# Editing a minibinder against a probable limonene-1,2-epoxide hydrolase

The surface covered by this 64-residue minibinder spans helices, strands and loops of a probable bacterial limonene-1,2-epoxide hydrolase, mixing hydrophobic side chains with polar groups and exposed backbone. All structures and outcomes here are computed predictions, with no binding measurements behind them.

Target sequence: MSTPIEIVTAFCATFPEDDGKAAIRRYFTPDTVWINEGISKTTGIEEAIAFLGRPNRSPSIAAVHFDILAIAADGNRVLTERLDRFVRADGSEIAAIRVMGIFEVEGDRIVAWRDYADVNAGRKITPDKR

Starting binder: MRRFDPDDDGVTLADLVDEIRRRRPGYMSFKELLAVFAIAVLPPDDPDRIEAMRVLKEALRRLQ

Structure prediction before any mutation:
């Protein structure tokens, strides 16, 4: 018998397999809603798999590691503070972003996953000119 | 009428994400999501941020 915390911890640990698809197939349901707030939303396994896409053809981002900094449950809701680190094929770190994520667990499945991160979306993306 | 140039002065990360989502039926790929995160946290002249920008610009070019 797995607790909601154990389910989410295992999901995060499994996520690197098969570009995330192994974790989606194992833990999502046909109705699972996955939101990256302000950026993306998928419903169900098929949309999540399509979102994950084909293996990265650019050499920049080879893997993502979900480092759980804190984790707690409120009933079937699991709250995580994470450091999501993206790395190159040689293992060097490209960047890390702090994410607060909420999961809703039913049985041994994840039925909702919502990530919140401050992406400073109003910041200009063009470098200053000299 | 949909003239978007990511190199125009004043373009924000939100502007870029919104344009990609409009051109790509309602969502971005996971690789593009990760590029958004890299742009958000890295300094403007960081080589990795420049590379993340290239990823998103390629997404724009695929859809004309």
């Amino acid at each position: 018998m797995s607790t909601p915390i154990e389910i989410v911890t295992a999901f995060c640990a499994t996520f690197p397999e098969d570009d995330g698809k192994a974790a989606i197939r194992r833990y999502f349901t046909p109705d699972t809603v996955w939101i990256n707030e302000g950026i993306s939303k998928t419903t169900g396994i098929e949309e999540a798999i399509a979102f994950l896409g084909r293996p990265n053809r650019s050499p920049s981002i080879a893997a993502v590691h979900f480092d759980i900094l804190a984790i707690a449950a409120d009933g079937n809701r699991v709250l995580t503070e994470r450091l999501d680190r993206f790395v190159r094929a040689d293992g060097s770190e490209i960047a890390a972003i702090r994410v607060m994520g909420i999961f809703e667990v039913e049985g041994d499945r994840i039925v909702a996953w919502r990530d919140y991160a401050d992406v400073n979306a109003g910041r200009k993306i063009t470098p200053d000119k000299r | 009428m949909r003239r978007f140039d990511p190199d125009d002065d004043g373009v924000t990360l939100a502007d870029l994400v919104d344009e990609i989502r409009r051109r790509r039926p309602g969502y971005m790929s996971f690789k593009e999501l990760l590029a958004v995160f890299a742009i958000a946290v890295l300094p403007p002249d960081d080589p990795d941020r420049i590379e993340a920008m290239r990823v998103l610009k390629e997404a724009l070019r695929r859809l004309q």

Each variant edits the current lead, initially the starting binder, and is compared with it. Only a variant that ranks higher is carried forward.

## Variant 1

Ala35 to Gly, in the binder's second helix, is predicted to be damaging. The alanine only grazes target Ile61, yet with glycine the binder cannot be placed reliably. Glycine's flexibility may weaken the helix.

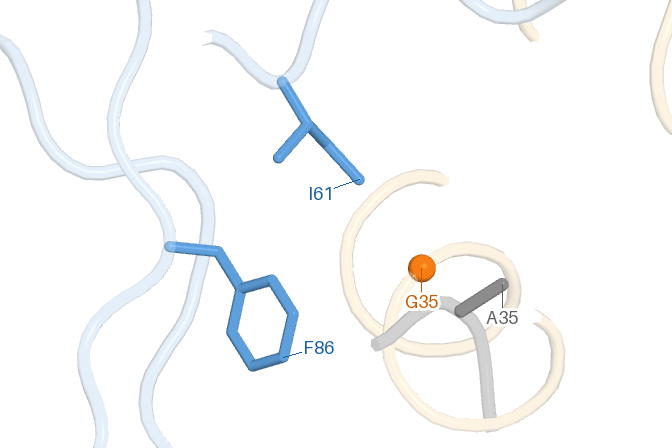
Ala35 to Gly near target Ile61 and Phe86, with the old side chain gray, the new orange and target residues blue. These views use one predicted model apiece and draw its polar contacts as dashes; the discussion ignores those that don't recur across predictions.

## Variant 2

Asp15 to Glu with Asp48 to Glu ranks higher and becomes the current lead. Position 15, in the first helix, makes no lasting contact either way. In the third helix, Glu48 keeps the salt bridge to target Arg88 and the contact with Ile94, adding a hydrogen bond to Ser60. Its longer reach may help, though neither edit is tested alone.

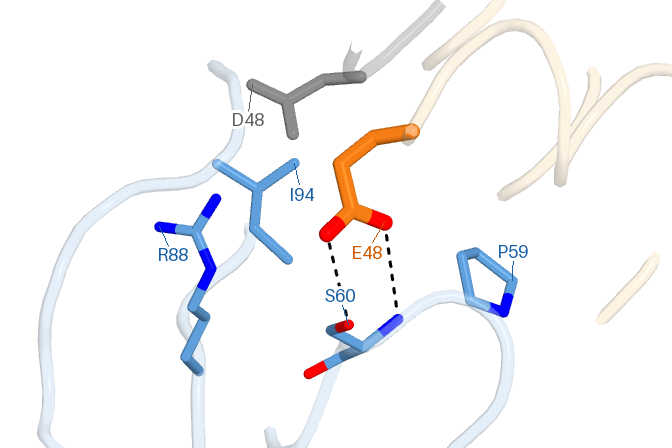
Asp48 to Glu beside target Ser60, Arg88 and Ile94.

## Variant 3

Ser29 to Asn plus Ala38 to Val brings a predicted gain, and both are kept. Loop residue 29 still just brushes target Phe51. In the second helix, Val38 rests against target Phe86, which alanine scarcely reached, so fuller hydrophobic packing is a plausible contributor. Binder Ala40 also gains a backbone hydrogen bond to target Asn120, while Glu48 loses its bond to Ser60.

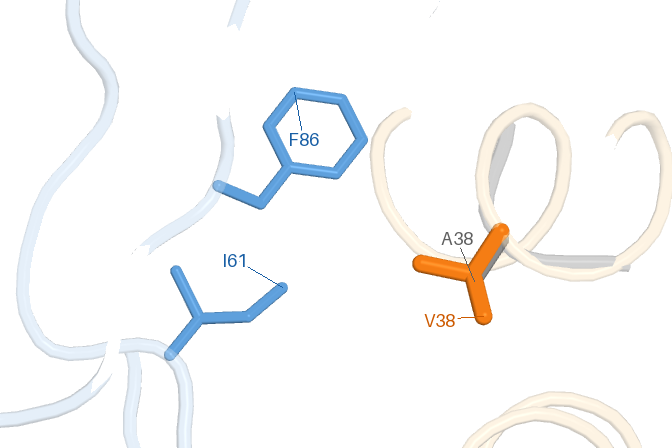
Ala38 to Val beside target Ile61 and Phe86.

## Variant 4

Together, Leu13 to Glu and Val55 to Ala are expected to reduce affinity. Leu13, in the first helix, lies against target Val119 and Ile125 and forms backbone hydrogen bonds with Ala121 and Arg123. Glutamate trades these for a salt bridge to Arg123, apparently too little compensation. Ala55, in the third helix, also gives up valine's contact with target Ser58.

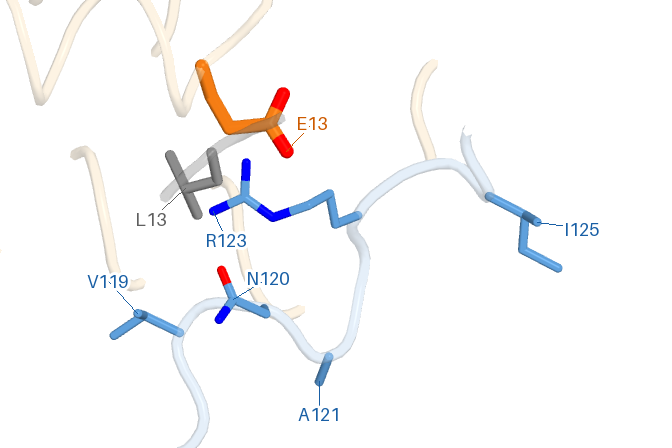
Leu13 to Glu near target Val119, Ala121, Arg123 and Ile125.

## Variant 5

Arg49 to His, in the third helix, ranks lower. Arginine donates a hydrogen bond to the backbone of target Ile125, despite the like charge of target Arg123 nearby. The shorter histidine keeps no contact, and binder Val11 also leaves Ile125. The bond seems worth the repulsion.

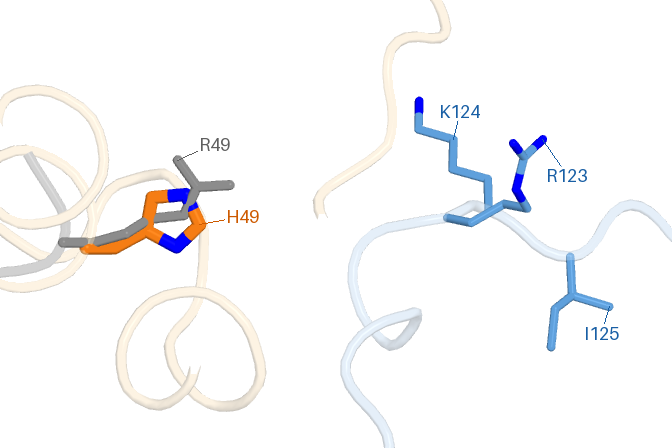
Arg49 to His near target Arg123, Lys124 and Ile125.

## Variant 6

A large predicted loss follows Ala40 to Glu, in the second helix. Alanine sits against target Val119, with backbone hydrogen bonds to Asn120 and Arg123. Glutamate leaves the binding mode uncertain, probably because this close approach has little room for a larger, charged side chain.

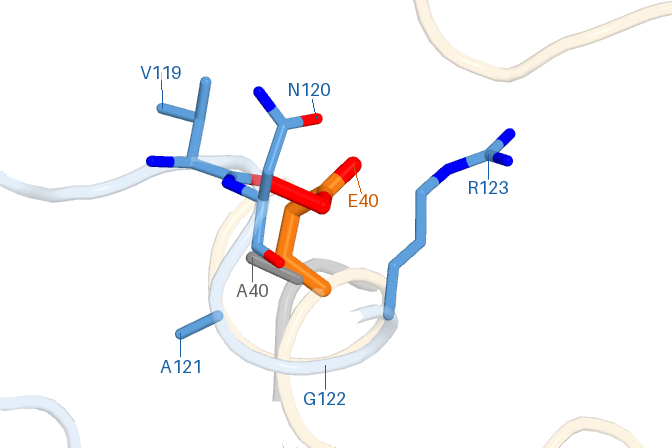
Ala40 to Glu near target Val119, Asn120 and Arg123.

## Variant 7

Tyr27 to Gln with Phe30 to Ile is predicted to impair binding severely. In the current lead, loop residue Tyr27 touches target Ser40 and Lys41, while Phe30, in the second helix, nestles among target Phe15, Phe51, Leu52 and Val64. The variant has no dependable placement. Isoleucine may fill that hydrophobic pocket poorly, but either edit could be responsible.

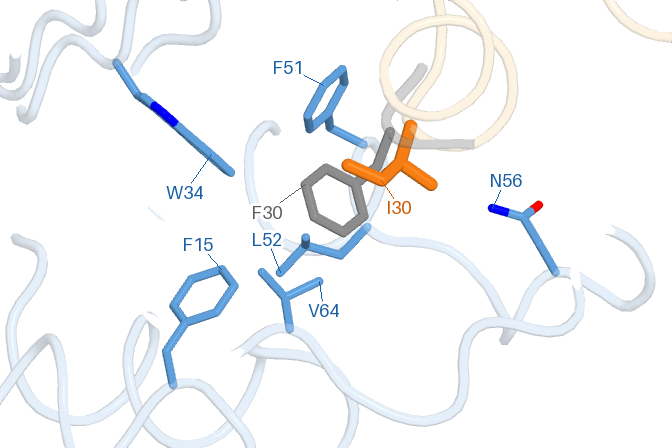
Phe30 to Ile among target Phe15, Phe51, Leu52 and Val64.

## Variant 8

Combining Val36 to Ala with Arg49 to His ranks much lower. His49 again lacks the bond to target Ile125, and shortening residue 36, in the second helix, removes its contact with target Val119. The loss exceeds that of His49 alone, suggesting that valine's packing matters.

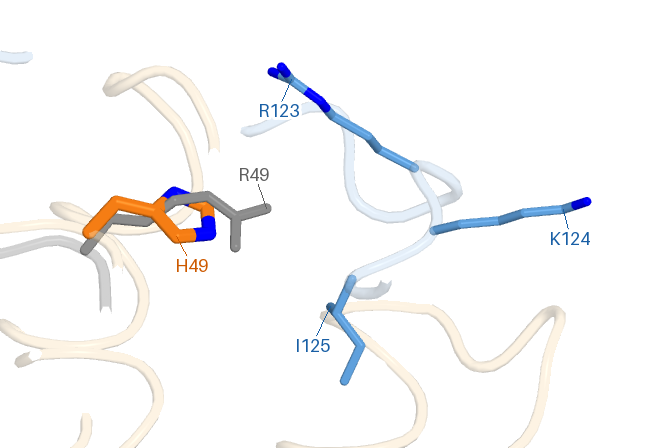
Arg49 to His beside target Arg123 and Ile125.

## Variant 9

Asp9 to Thr and Leu33 to Phe are jointly predicted to be very damaging. Loop residue 9 remains marginal to target Thr126. In the second helix, Phe33 meets the same target residues as leucine: Asn36, Ile39 and Phe51. However, binder Met28 loses target Ile39 and Val36 loses target Val119, so the ring may displace its neighbors.

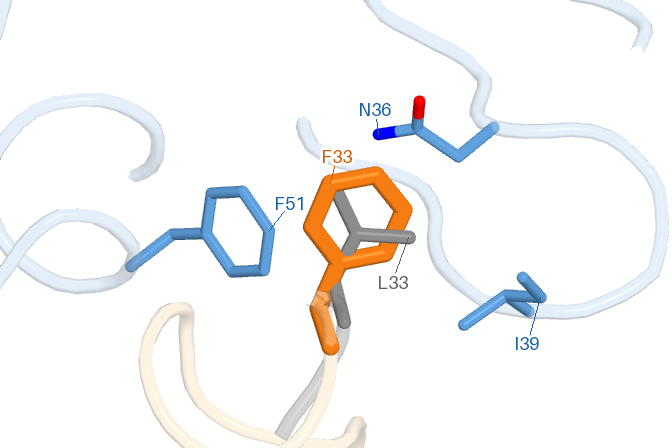
Leu33 to Phe beside target Asn36, Ile39 and Phe51.

## Variant 10

Arg21 to Gln, in the first helix, is predicted to improve binding and joins the current lead. Glutamine preserves the hydrogen bond to the backbone of target Gly38 but sheds arginine's packing against Gly38 and Ile39. A neutral donor appears sufficient, although the contacts do not explain the gain.

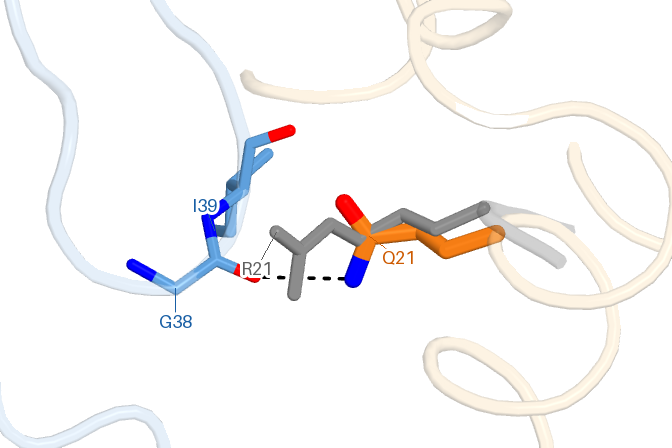
Arg21 to Gln beside target Gly38 and Ile39.

## Variant 11

Asp8 to Phe with Ala40 to Leu is expected to reduce affinity sharply. Loop residue 8 loses its faint contact with target Thr126. Leu40 reaches target Ile97, Asp118, Val119 and Ala121, but alanine's backbone hydrogen bonds disappear and the binder shifts. As with glutamate, bulk at position 40 is a likely problem.

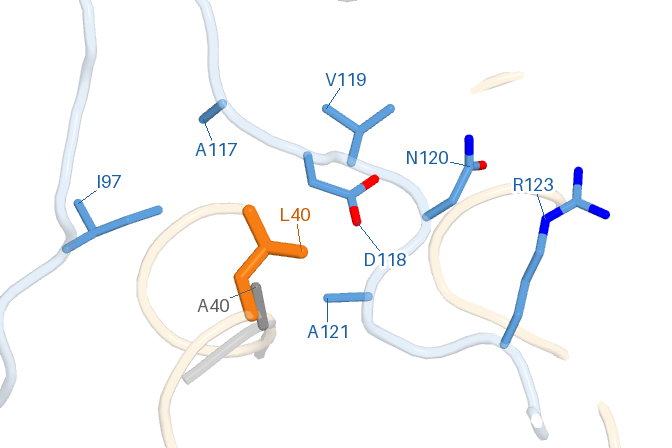
Ala40 to Leu among target Ile97, Asp118, Val119 and Ala121.

## Variant 12

Gly26 to Tyr with Phe37 to Tyr is predicted to be advantageous, giving a new current lead. Tyr26 lays a ring against target Ser40 and Lys41, where the loop glycine made no lasting contact. Tyr37, in the second helix, retains target Phe86, Ile97 and Val119 and adds Ala117. Binder Met28 gains a backbone hydrogen bond with target Ile39, though Leu13 loses target Ala121 and Ile125. Either tyrosine may drive the gain.

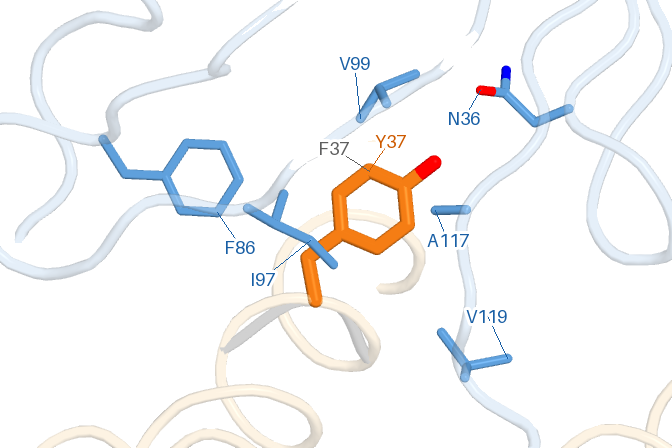
Phe37 to Tyr among target Phe86, Ile97, Ala117 and Val119.

## Variant 13

Pro6 to Leu plus Tyr26 to Phe produces a large predicted loss. Phe26 still covers target Ser40 and Lys41, whereas loop residue 6 loses its slight contact with target Ile125, and binder Val11 detaches from Ile125 too. Proline may have braced the N-terminal loop, but an effect of the missing hydroxyl cannot be excluded.

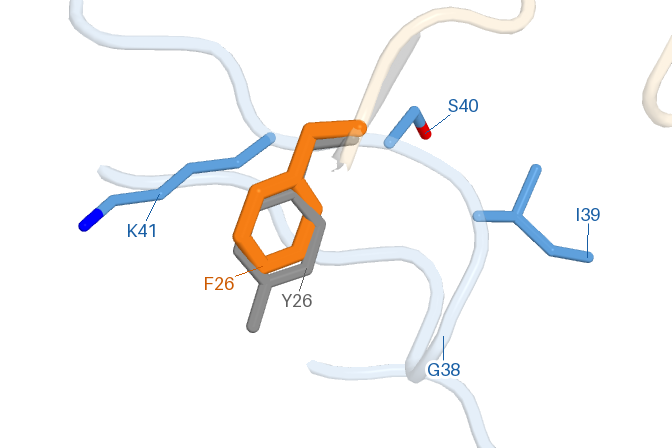
Tyr26 to Phe beside target Ser40 and Lys41.

## Variant 14

Tyr27 to Lys with Ile39 to Ala is predicted to be tolerated, ranking about level, so the current lead stays. Lys27 forms a backbone hydrogen bond with target Ile39, which tyrosine only skims. Binder residue 39, in the second helix, stays off the target. Binder Tyr26 gains a hydrogen bond to target Glu37 while Val11 loses Ile125, changes that may cancel.

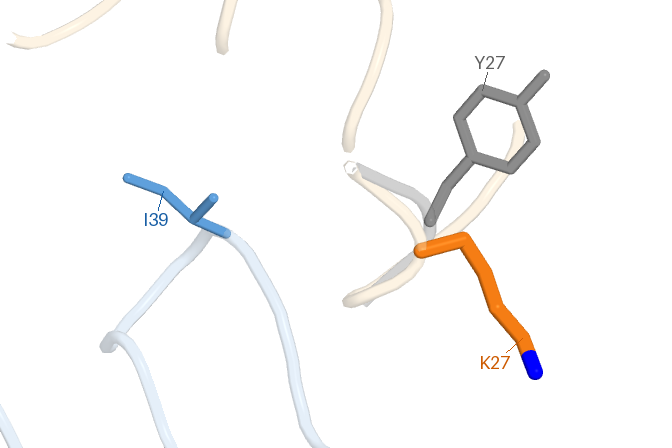
Tyr27 to Lys beside target Ile39.

## Variant 15

Two first-helix edits, Ala14 to Val and Gln21 to Leu, rank far lower. Residue 14 moves from target Asn120 to Arg123, and binder Val11 and Thr12 lose contacts with the same target loop. Leu21 still touches target Gly38. Branched valine may suit the helix poorly, and leucine's side chain cannot hydrogen-bond, but their effects are not separated.

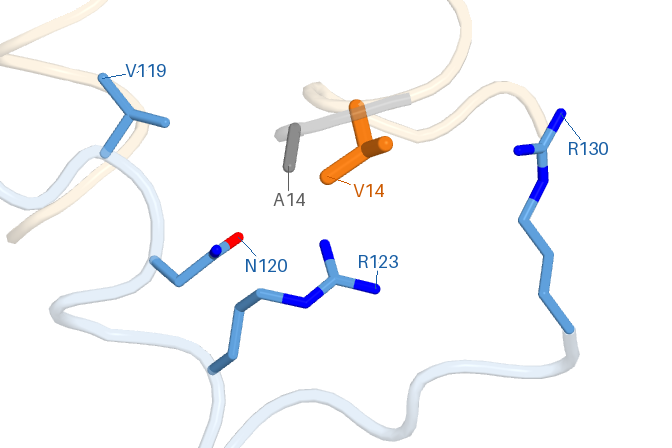
Ala14 to Val near target Asn120 and Arg123.

## Variant 16

On its own, Tyr27 to Lys is predicted to impair binding. The backbone bond to target Ile39 reappears, as does binder Tyr26's bond to target Glu37, so the contacts leave the loss unexplained. Comparison with variant 14 suggests that the binder's Ile39 to Ala edit offsets a cost of lysine.

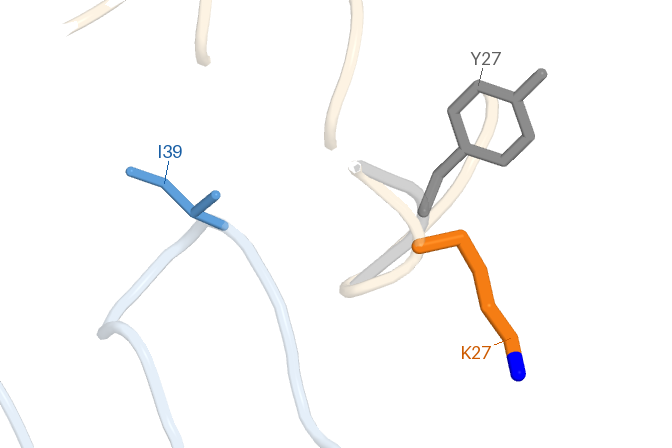
Tyr27 to Lys next to target Ile39.

## Variant 17

Leu13 to Gly with Asn29 to His is predicted to be highly damaging. Gly13 abandons target Val119 and makes a backbone hydrogen bond to Asp128 as the binder shifts. His29 only brushes target Ala50 and Phe51. Losing a hydrophobic anchor while loosening the first helix could explain the result, although His29 may contribute.

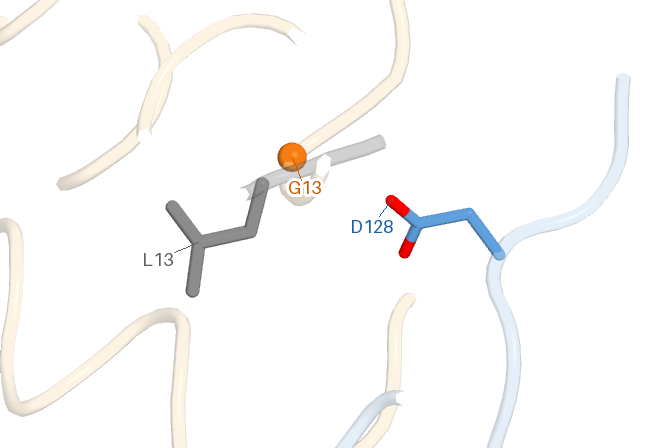
Leu13 to Gly with target Asp128, the old binder laid onto the new pose.

## What this target wants from a binder

The best design is variant 12, which ranks far above the start and has a confidently predicted interface. It carries Asp15 to Glu, Arg21 to Gln, Gly26 to Tyr, Ser29 to Asn, Phe37 to Tyr, Ala38 to Val and Asp48 to Glu.

Final binder: MRRFDPDDDGVTLAELVDEIQRRRPYYMNFKELLAVYVIAVLPPDDPERIEAMRVLKEALRRLQ

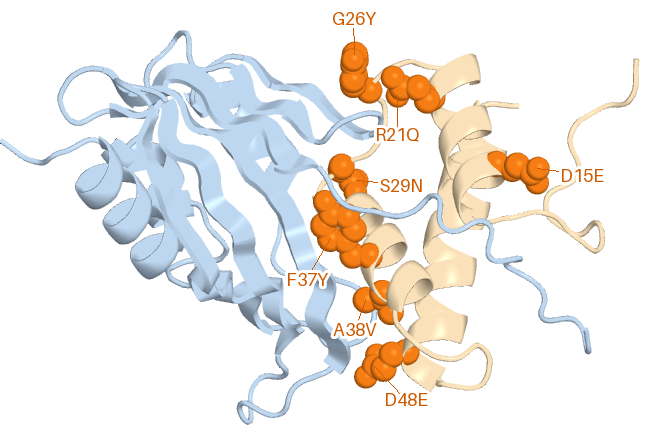
The final complex, target pale blue and binder pale orange, with side chains that differ from the start as orange spheres.

The predictions favor a largely hydrophobic face on the binder's second helix: aromatic Phe30 in the pocket around target Phe51, Leu33 against target Ile39, and Leu34, Tyr37 and Val38 around target Phe86. Binder Leu13 and Val36 supply aliphatic contacts to target Val119, and Tyr26 covers target Ser40 and Lys41.

Around this core, they favor neutral glutamine at binder position 21 near target Gly38, an acid at 48 for target Arg88, and arginine at 49 to reach the backbone of target Ile125. Binder Val11 and Met28 add backbone pairing with target Ile125 and Ile39, respectively.

The predictions disfavor glycine at binder position 35, bulk or charge at 40, histidine at 49, and lysine alone at 27. Paired edits also caution, less conclusively, against enlarging Leu33 or replacing Pro6, Leu13, Phe30 or Val36.